The target is a nitroreductase family deazaflavin-dependent oxidoreductase from Reticulibacter mediterranei. The site comprises a largely nonpolar helix near its N-terminus and an adjoining surface of strands and loops. The binder is a 71-residue minibinder with three helices and a long loop between the first two. All structures and binding effects described here are computed rather than measured, and may be mistaken.

Target sequence: MTKTFHMTSGMKIGTAILTALLRAGFPLGPLTLLSVRGRKSGKVYTTPVALVEQDGRSFLVAAFGVVNWVKNIRAAGQVWLMRGWHTESMGVVELEAREAAPILKRFLQSFQRVPFIPPYFDVTPKSSLADFEREAMHHPVFCLVSTKVMQE

Starting binder sequence: QDPIEDALIYFANSNSEGDPTPEERAIVEAVEASARAVADSGLVTEETIEIFIELAVAISFAYERRRRRRQ

Backbone model:
Amino acid sequence: MTKTFHMTSGMKIGTAILTALLRAGFPLGPLTLLSVRGRKSGKVYTTPVALVEQDGRSFLVAAFGVVNWVKNIRAAGQVWLMRGWHTESMGVVELEAREAAPILKRFLQSFQRVPFIPPYFDVTPKSSLADFEREAMHHPVFCLVSTKVMQE
Amino acid sequence: QDPIEDALIYFANSNSEGDPTPEERAIVEAVEASARAVADSGLVTEETIEIFIELAVAISFAYERRRRRRQ
Repeated sequence: MTKTFHMTSGMKIGTAILTALLRAGFPLGPLTLLSVRGRKSGKVYTTPVALVEQDGRSFLVAAFGVVNWVKNIRAAGQVWLMRGWHTESMGVVELEAREAAPILKRFLQSFQRVPFIPPYFDVTPKSSLADFEREAMHHPVFCLVSTKVMQE
Repeated sequence: QDPIEDALIYFANSNSEGDPTPEERAIVEAVEASARAVADSGLVTEETIEIFIELAVAISFAYERRRRRRQ
């Protein structure tokens, strides 16, 4: 049984500070700002994200499970990314478990040493892809696609 | 192993839709103002980046300690 995500006050203020730093022009490693329209409010919410890159494609991994940004992305089908000096609208395609498994494995390989990440996973980087297929049920993975070629 | 990068990933992907309290807003605004002043002075460097990340982590952990105490 994996840990259930609960937003804490520390995470809330830490995330807000990182967003402010990125807006002020500080590069923060692999982080970029993702914006998505809220499914209930219609407001645009902005959060820092770390994309997974593989084979020239960019992916979002729900490390903490189906949290609010995941629900908003599923409803909106599109996001905005601030990459460098550009804000780009991107379509979003949710991967099925078989396609998500190798991406989820790459995510965990990259971030297993972040002590707050492993408790949310029932697999390790050494687990089989079949194990990751089962794990993907709890960790949605989205492929970011150009709006010019996005499948509706 | 970069502990700063690990902290960044922890805060990423966690999105909060709740409004900040007045205290939280004031703290975030003070940090943002400081970061903008550093950036406007042309002093965005590896060292200043690390300083601001460490500040974010320290503030986050201070709030986590308050939560655990159930204040």

Each design is made from, and compared with, the best sequence so far, called the parent sequence.

The first design combines N13G and I27T. The binder's loop residue Asn13 rests against target Val49 and Trp69, and its Ile27, in helix 2, meets target Ile13. The predicted effect on target engagement is negligible, and the parent sequence stays. Gly13 gives up the side-chain packing but keeps the backbone hydrogen bonds to target Pro48 and Trp69, while Thr27 only grazes Ile13. The main chain probably supplies much of the hold at position 13.

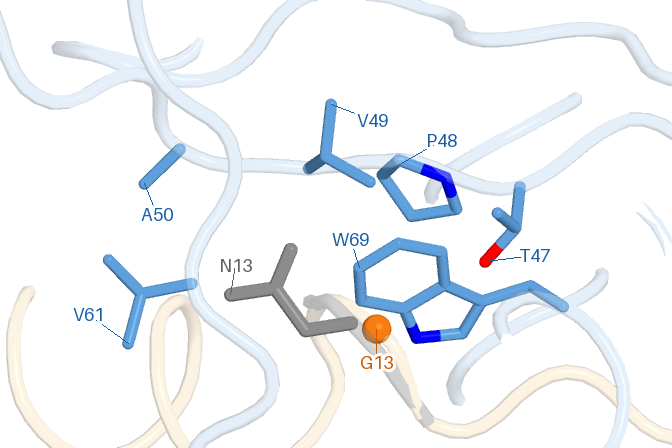
N13G beside target Pro48, Val49 and Trp69, with the old side chain gray, the new one orange and target residues blue. The close-ups each come from a single predicted structure, whose polar contacts are dashed; some don't hold up in repeat predictions, and the text doesn't count them.

The next design pairs F11G with A35I. Binder Phe11, in helix 1, lies across target Met11, Gly14 and Leu18, and binder Ala35, in helix 2, touches target Phe26. The thing to know about this pair is that it greatly weakens the predicted interaction, so it is dropped. Gly11 has no lasting contact, although Ile35 adds target Ala20 and Leu21. Replacing a large ring with a helix-destabilizing glycine is the likelier cause, but the edits are not tested separately.

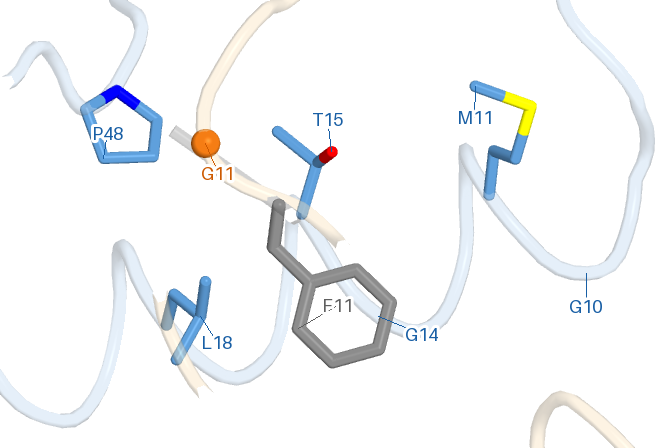
F11G beside target Met11, Gly14, Thr15 and Leu18.

A12S changes the start of the binder's long loop, where Ala12 touches target Val49. Due to this edit, the modelled interaction is reinforced, and Ser12 enters the parent sequence. The serine sits against target Leu31 and Pro48, and binder Asp6 gains target Pro115, while a few contacts elsewhere lapse. No new hydrogen bond explains the gain, which may come from a small resettling of the loop.

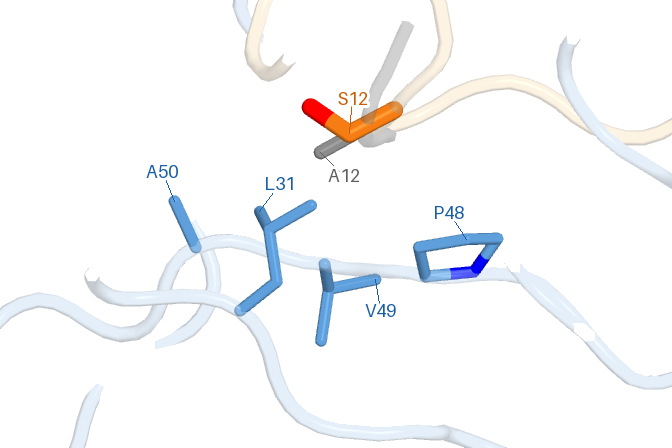
A12S among target Leu31, Pro48, Val49 and Ala50.

Y10K and E32M come together. Binder Tyr10, in helix 1, contacts target Met11 and Phe116, and binder Glu32, in helix 2, contacts target Ala20. Predicted engagement is sharply reduced, and both edits are discarded. The binder can no longer be placed reliably on the target. Lysine is plausibly a poor substitute for a ring between nonpolar side chains, though Met32 may share the blame.

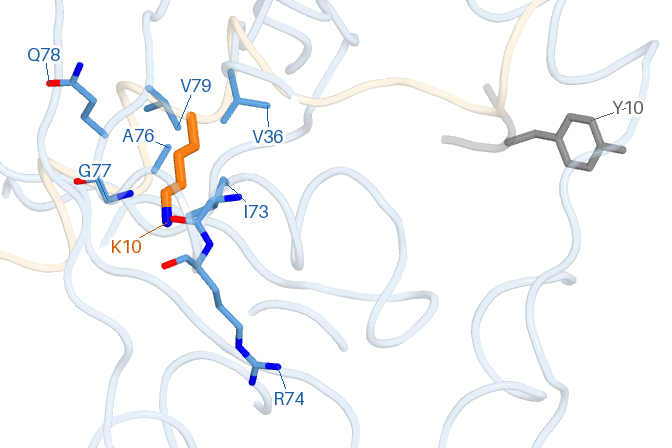
Y10K, laid onto the parent's pose, with target Val36, Ile73, Arg74 and Val79.

Another design joins D6N and N13Q. Binder Asp6 touches target Val114 and Pro115, while binder Asn13 hydrogen-bonds to target Pro48, Ala50 and Trp69. This pair strengthens the predicted interaction, and both edits are carried forward. Asn6 retains only Val114. Gln13 keeps the main-chain bonds, reaches the backbone of target Val61 and Ala63, and lies against Phe64 and Trp69. Its extra methylene seems to bring the amide to partners that asparagine misses, although removing the charge at position 6 may also help.

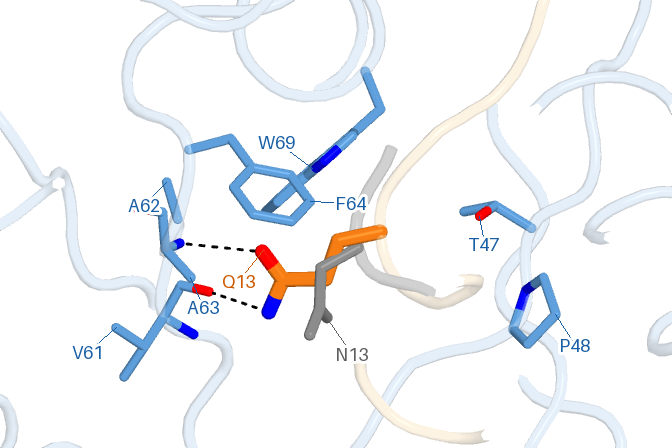
N13Q among target Pro48, Val61, Ala63, Phe64 and Trp69.

Y63F removes the hydroxyl from binder Tyr63, which leans on target Ile13 from helix 3. The computed interaction is essentially undisturbed, and the parent sequence keeps tyrosine. Phe63 still meets Ile13 and also touches target Ser9, suggesting that the hydroxyl contributes little.

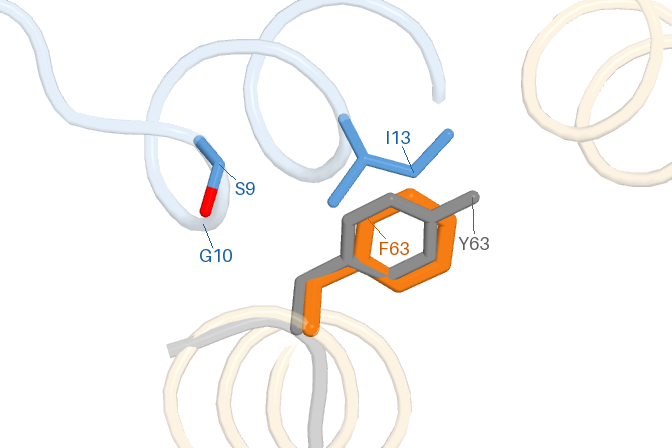
Y63F beside target Ser9, Gly10 and Ile13.

L8I is then combined with E17L. Binder Leu8, in helix 1, contacts target Leu28 and Leu31. The binder's loop residue Glu17 forms a salt bridge with target Arg39, hydrogen-bonds to Asn72 and rests on Tyr45 and Asn68. Engagement is predicted to fall steeply, and neither edit is kept. Ile8 preserves the old contacts, but Leu17 cannot make the polar ones, and binder Gln13 loses its bonds to target Pro48, Val61 and Trp69. Either edit could be loosening the loop.

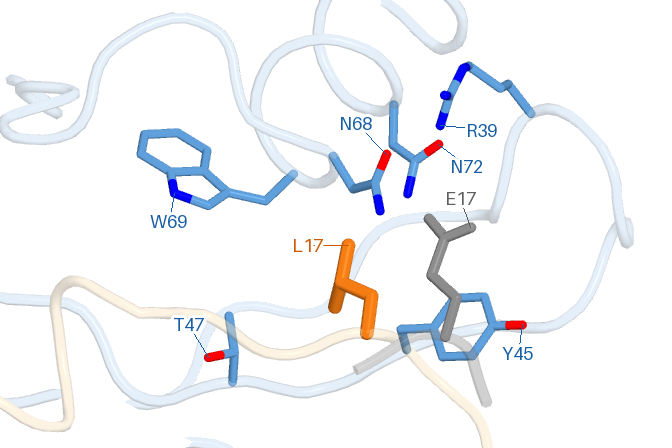
E17L beside target Arg39, Tyr45, Asn68 and Asn72.

E32A shortens binder Glu32, whose only steady partner is target Ala20. The edit weakens the predicted interaction severely and is set aside. Ala32 scarcely reaches Ala20, binder Arg36 loses target Ala24, and the distant bond between binder Gln13 and target Pro48 disappears. The local contact does not explain so large a loss. Glutamate may help to stabilize or position helix 2, which would also fit the earlier result with Met32.

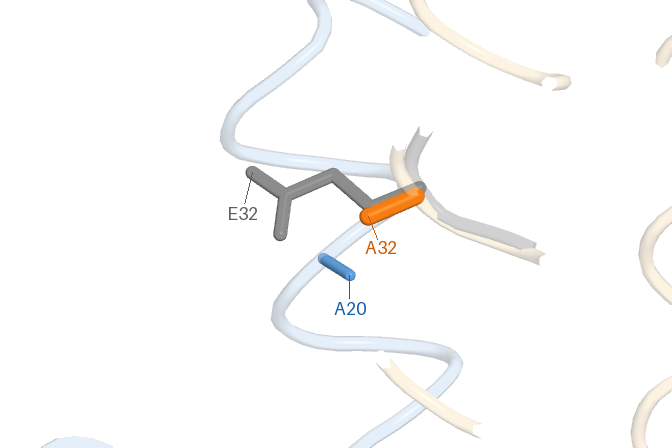
E32A opposite target Ala20.

F52I and A56E both alter helix 3 of the binder, where Phe52 meets target Leu21 and Phe26, and Ala56 meets target Ile17. Due to these edits, the modelled interaction is badly undermined, and the parent sequence stands. No dependable bound arrangement emerges. A smaller, branched residue and a carboxylate introduced on the same nonpolar face could each spoil the fit.

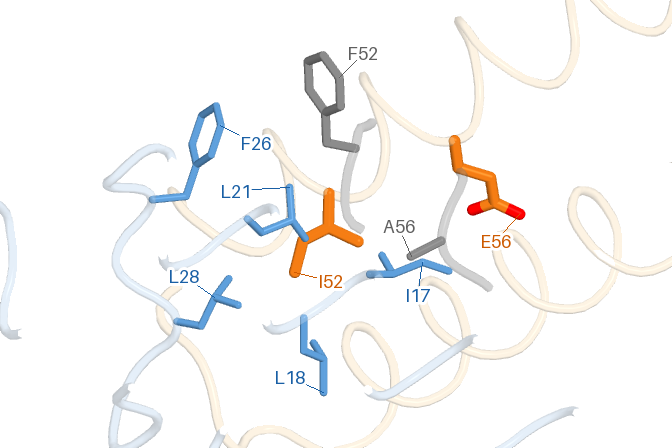
F52I and A56E facing target Ile17, Leu21 and Phe26.

N15M and G18E lie in the binder's long loop. Asn15 only brushes target Met7, Tyr45, Thr46, Thr47 and Trp69, and Gly18 is in faint contact with target Lys12. Predicted engagement improves, and both edits join the parent sequence. Met15 settles against target Val36, Tyr45, Thr46, Thr47 and Trp69, with a backbone hydrogen bond to Asn68, while Glu18 forms a salt bridge with Lys12. Filling a partly nonpolar hollow and pairing a charge are both plausible sources of the gain.

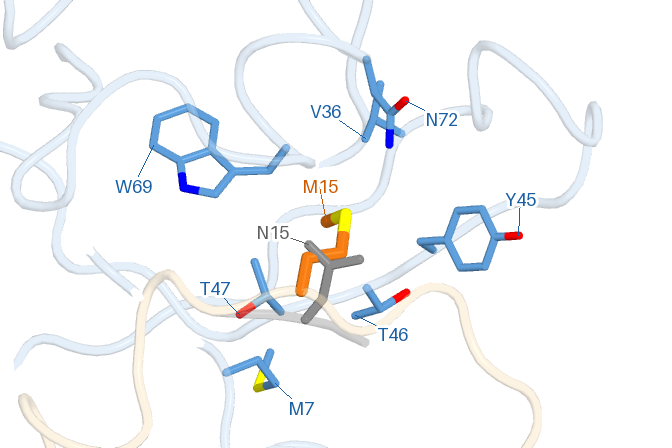
N15M among target Val36, Tyr45, Thr46, Thr47 and Trp69.

S14R and E18M edit the same loop. Binder Ser14 touches target Phe5 and Met7 and hydrogen-bonds to Thr15 and, through its backbone, Thr47. Binder Glu18 pairs with target Lys12. These edits greatly weaken the predicted interaction and are not retained. The model finds no reliable placement for the binder. Methionine cannot form the salt bridge, and arginine brings a bulky positive group into nonpolar surroundings near Lys12, so either may be responsible.

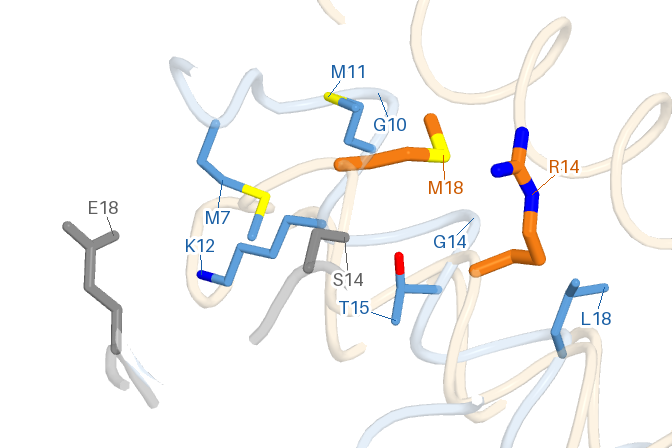
S14R and E18M, laid onto the parent's pose, near target Met7, Met11, Lys12 and Thr15.

A35K and R36D change neighbors in the binder's helix 2, which touch target Phe26 and Ala24, respectively. The computed interaction is heavily undermined, and the design is dropped. Lys35 spreads over target Leu21, Ala24 and Phe26, whereas Asp36 has no stable partner. As with Ile35, broader contact accompanies a poorer result. Position 35 may prefer a small residue, but both larger ones come with a second edit.

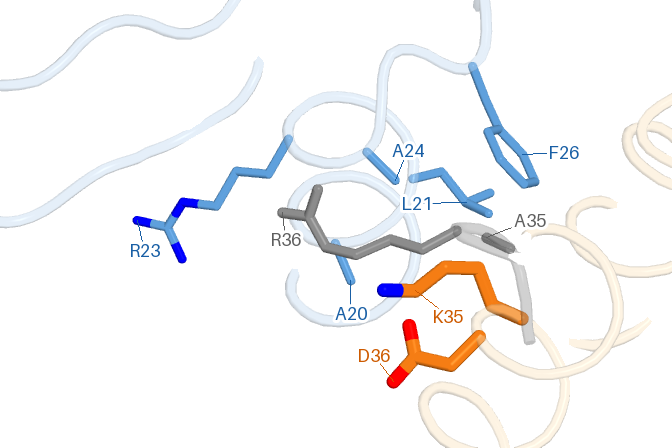
A35K and R36D near target Leu21, Arg23, Ala24 and Phe26.

E17L is next made alone, replacing the binder glutamate that bonds to target Arg39 and Asn72. Predicted engagement is reduced, and Glu17 stays. Leu17 lies against target Tyr45 and Asn72 but makes neither the salt bridge nor the hydrogen bond, so nonpolar contact apparently cannot replace them. The loss is smaller than in the design with L8I, although the parent sequence has also changed since then.

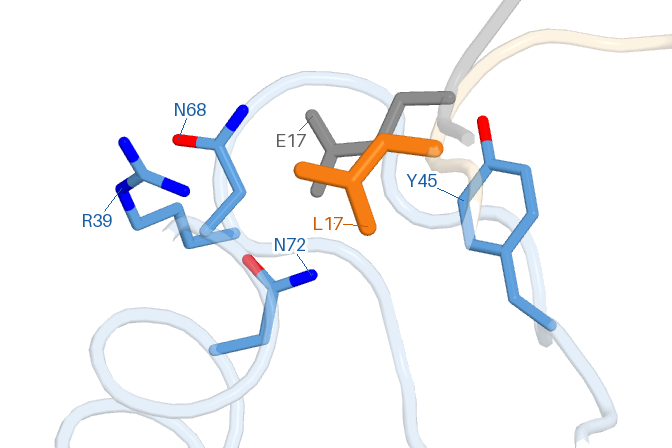
E17L with target Arg39, Tyr45, Asn68 and Asn72.

L8P is paired with Y63H. Binder Leu8 rests on target Leu28 and Leu31, and binder Tyr63 on target Ile13. The pair weakens the modelled interaction drastically, and both edits are rejected. The binder shifts on the target, Pro8 makes no sustained contact, and binder Ile9 loses target Phe111 and Val114. His63 still touches Ile13 and adds Ser9, which points toward proline disrupting helix 1 as the likelier cause.

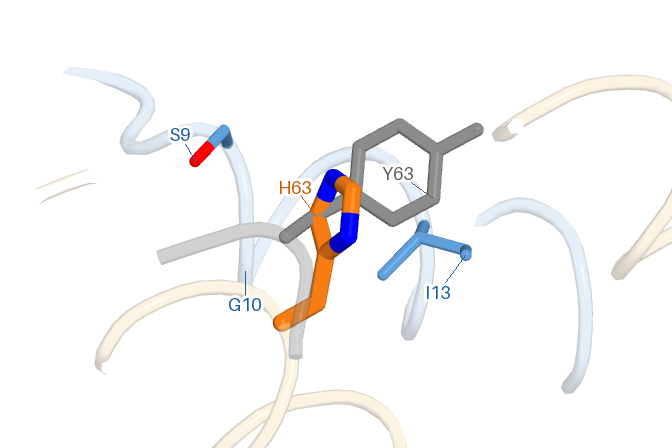
Y63H beside target Ser9, Gly10 and Ile13.

Y63F is tried on the current parent sequence, in which Tyr63 still contacts target Ile13. The predicted interaction is again about the same, and the edit is not adopted. Phe63 touches target Ser9 and Ile13 as before, supporting the view that either ring serves here.

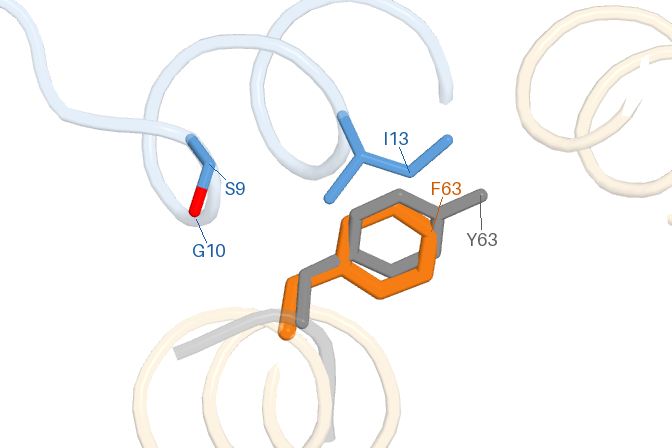
Y63F with target Ser9, Gly10 and Ile13.

Y10N and F52T replace two binder aromatics, Tyr10 against target Met11 and Phe116, and Phe52 against target Leu21 and Phe26. Predicted engagement is far lower, and the parent sequence is unchanged. No convincing complex is obtained, as in the earlier designs that edit either position. Small polar residues probably leave these nonpolar patches poorly covered, though neither ring is tested alone.

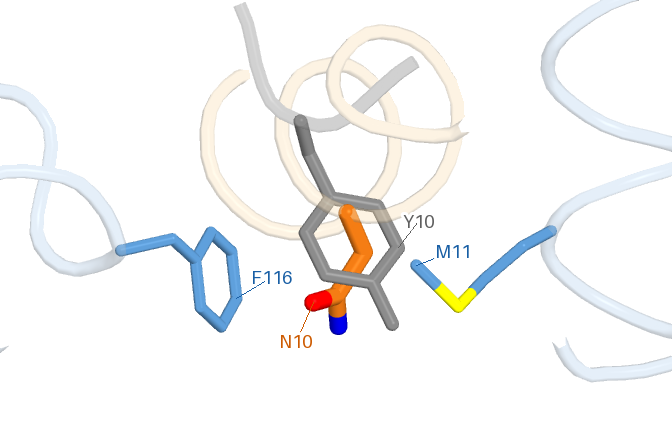
Y10N beside target Met11 and Phe116.

S14I is combined with A39R. Binder Ser14 contacts target Phe5, Met7, Thr15 and Thr47, while binder Ala39, in helix 2, only skims target Ala24 and Phe26. These edits strengthen the predicted interaction, and both are kept. Ile14 trades the hydrogen bond to Thr15 for packing against target Phe5, Met7, Met11 and Thr15, and retains the backbone bond to Thr47. The binder's new Arg39 hydrogen-bonds to the backbone of target Ala24 and lies against Trp85. Isoleucine seems to suit this nonpolar niche better than the arginine tried earlier, but the credit cannot be divided between the two edits.

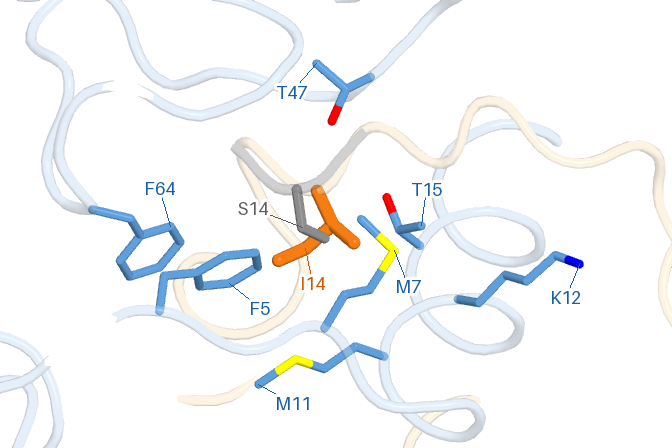
S14I among target Phe5, Met7, Met11, Thr15 and Thr47.

This design is the best overall, with a confidently modelled interface and predicted binding far better than at the start. It carries D6N, A12S, N13Q, S14I, N15M, G18E and A39R.

Final binder sequence: QDPIENALIYFSQIMSEEDPTPEERAIVEAVEASARAVRDSGLVTEETIEIFIELAVAISFAYERRRRRRQ

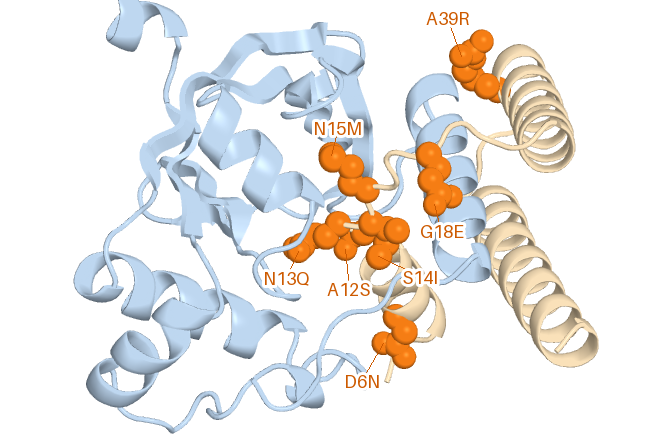
The final complex, with the target pale blue, the binder pale orange and the side chains that differ from the start shown as orange spheres.

For this target, the predictions favor a binder that covers the N-terminal helix and nearby nonpolar residues with Leu8, Ile9, Tyr10, Phe11 and Phe52. They also favor keeping Glu32 and the small Ala35 and Ala56, while position 63 accepts tyrosine or phenylalanine. In the binder's long loop, they favor serine at 12, glutamine at 13 to reach the target backbone, and nonpolar side chains at 14 and 15. Glutamates at 17 and 18 pair with target Arg39 and Lys12, and arginine at binder position 39 extends the interface to target Trp85. Many of these preferences rest on paired edits, with the most direct support for Ser12, Glu17 and Glu32. The predictions argue against glycine or proline in the contact face of helix 1, loss of the rings at 10, 11 and 52, new charges against nonpolar patches, and removal of the loop's salt bridges.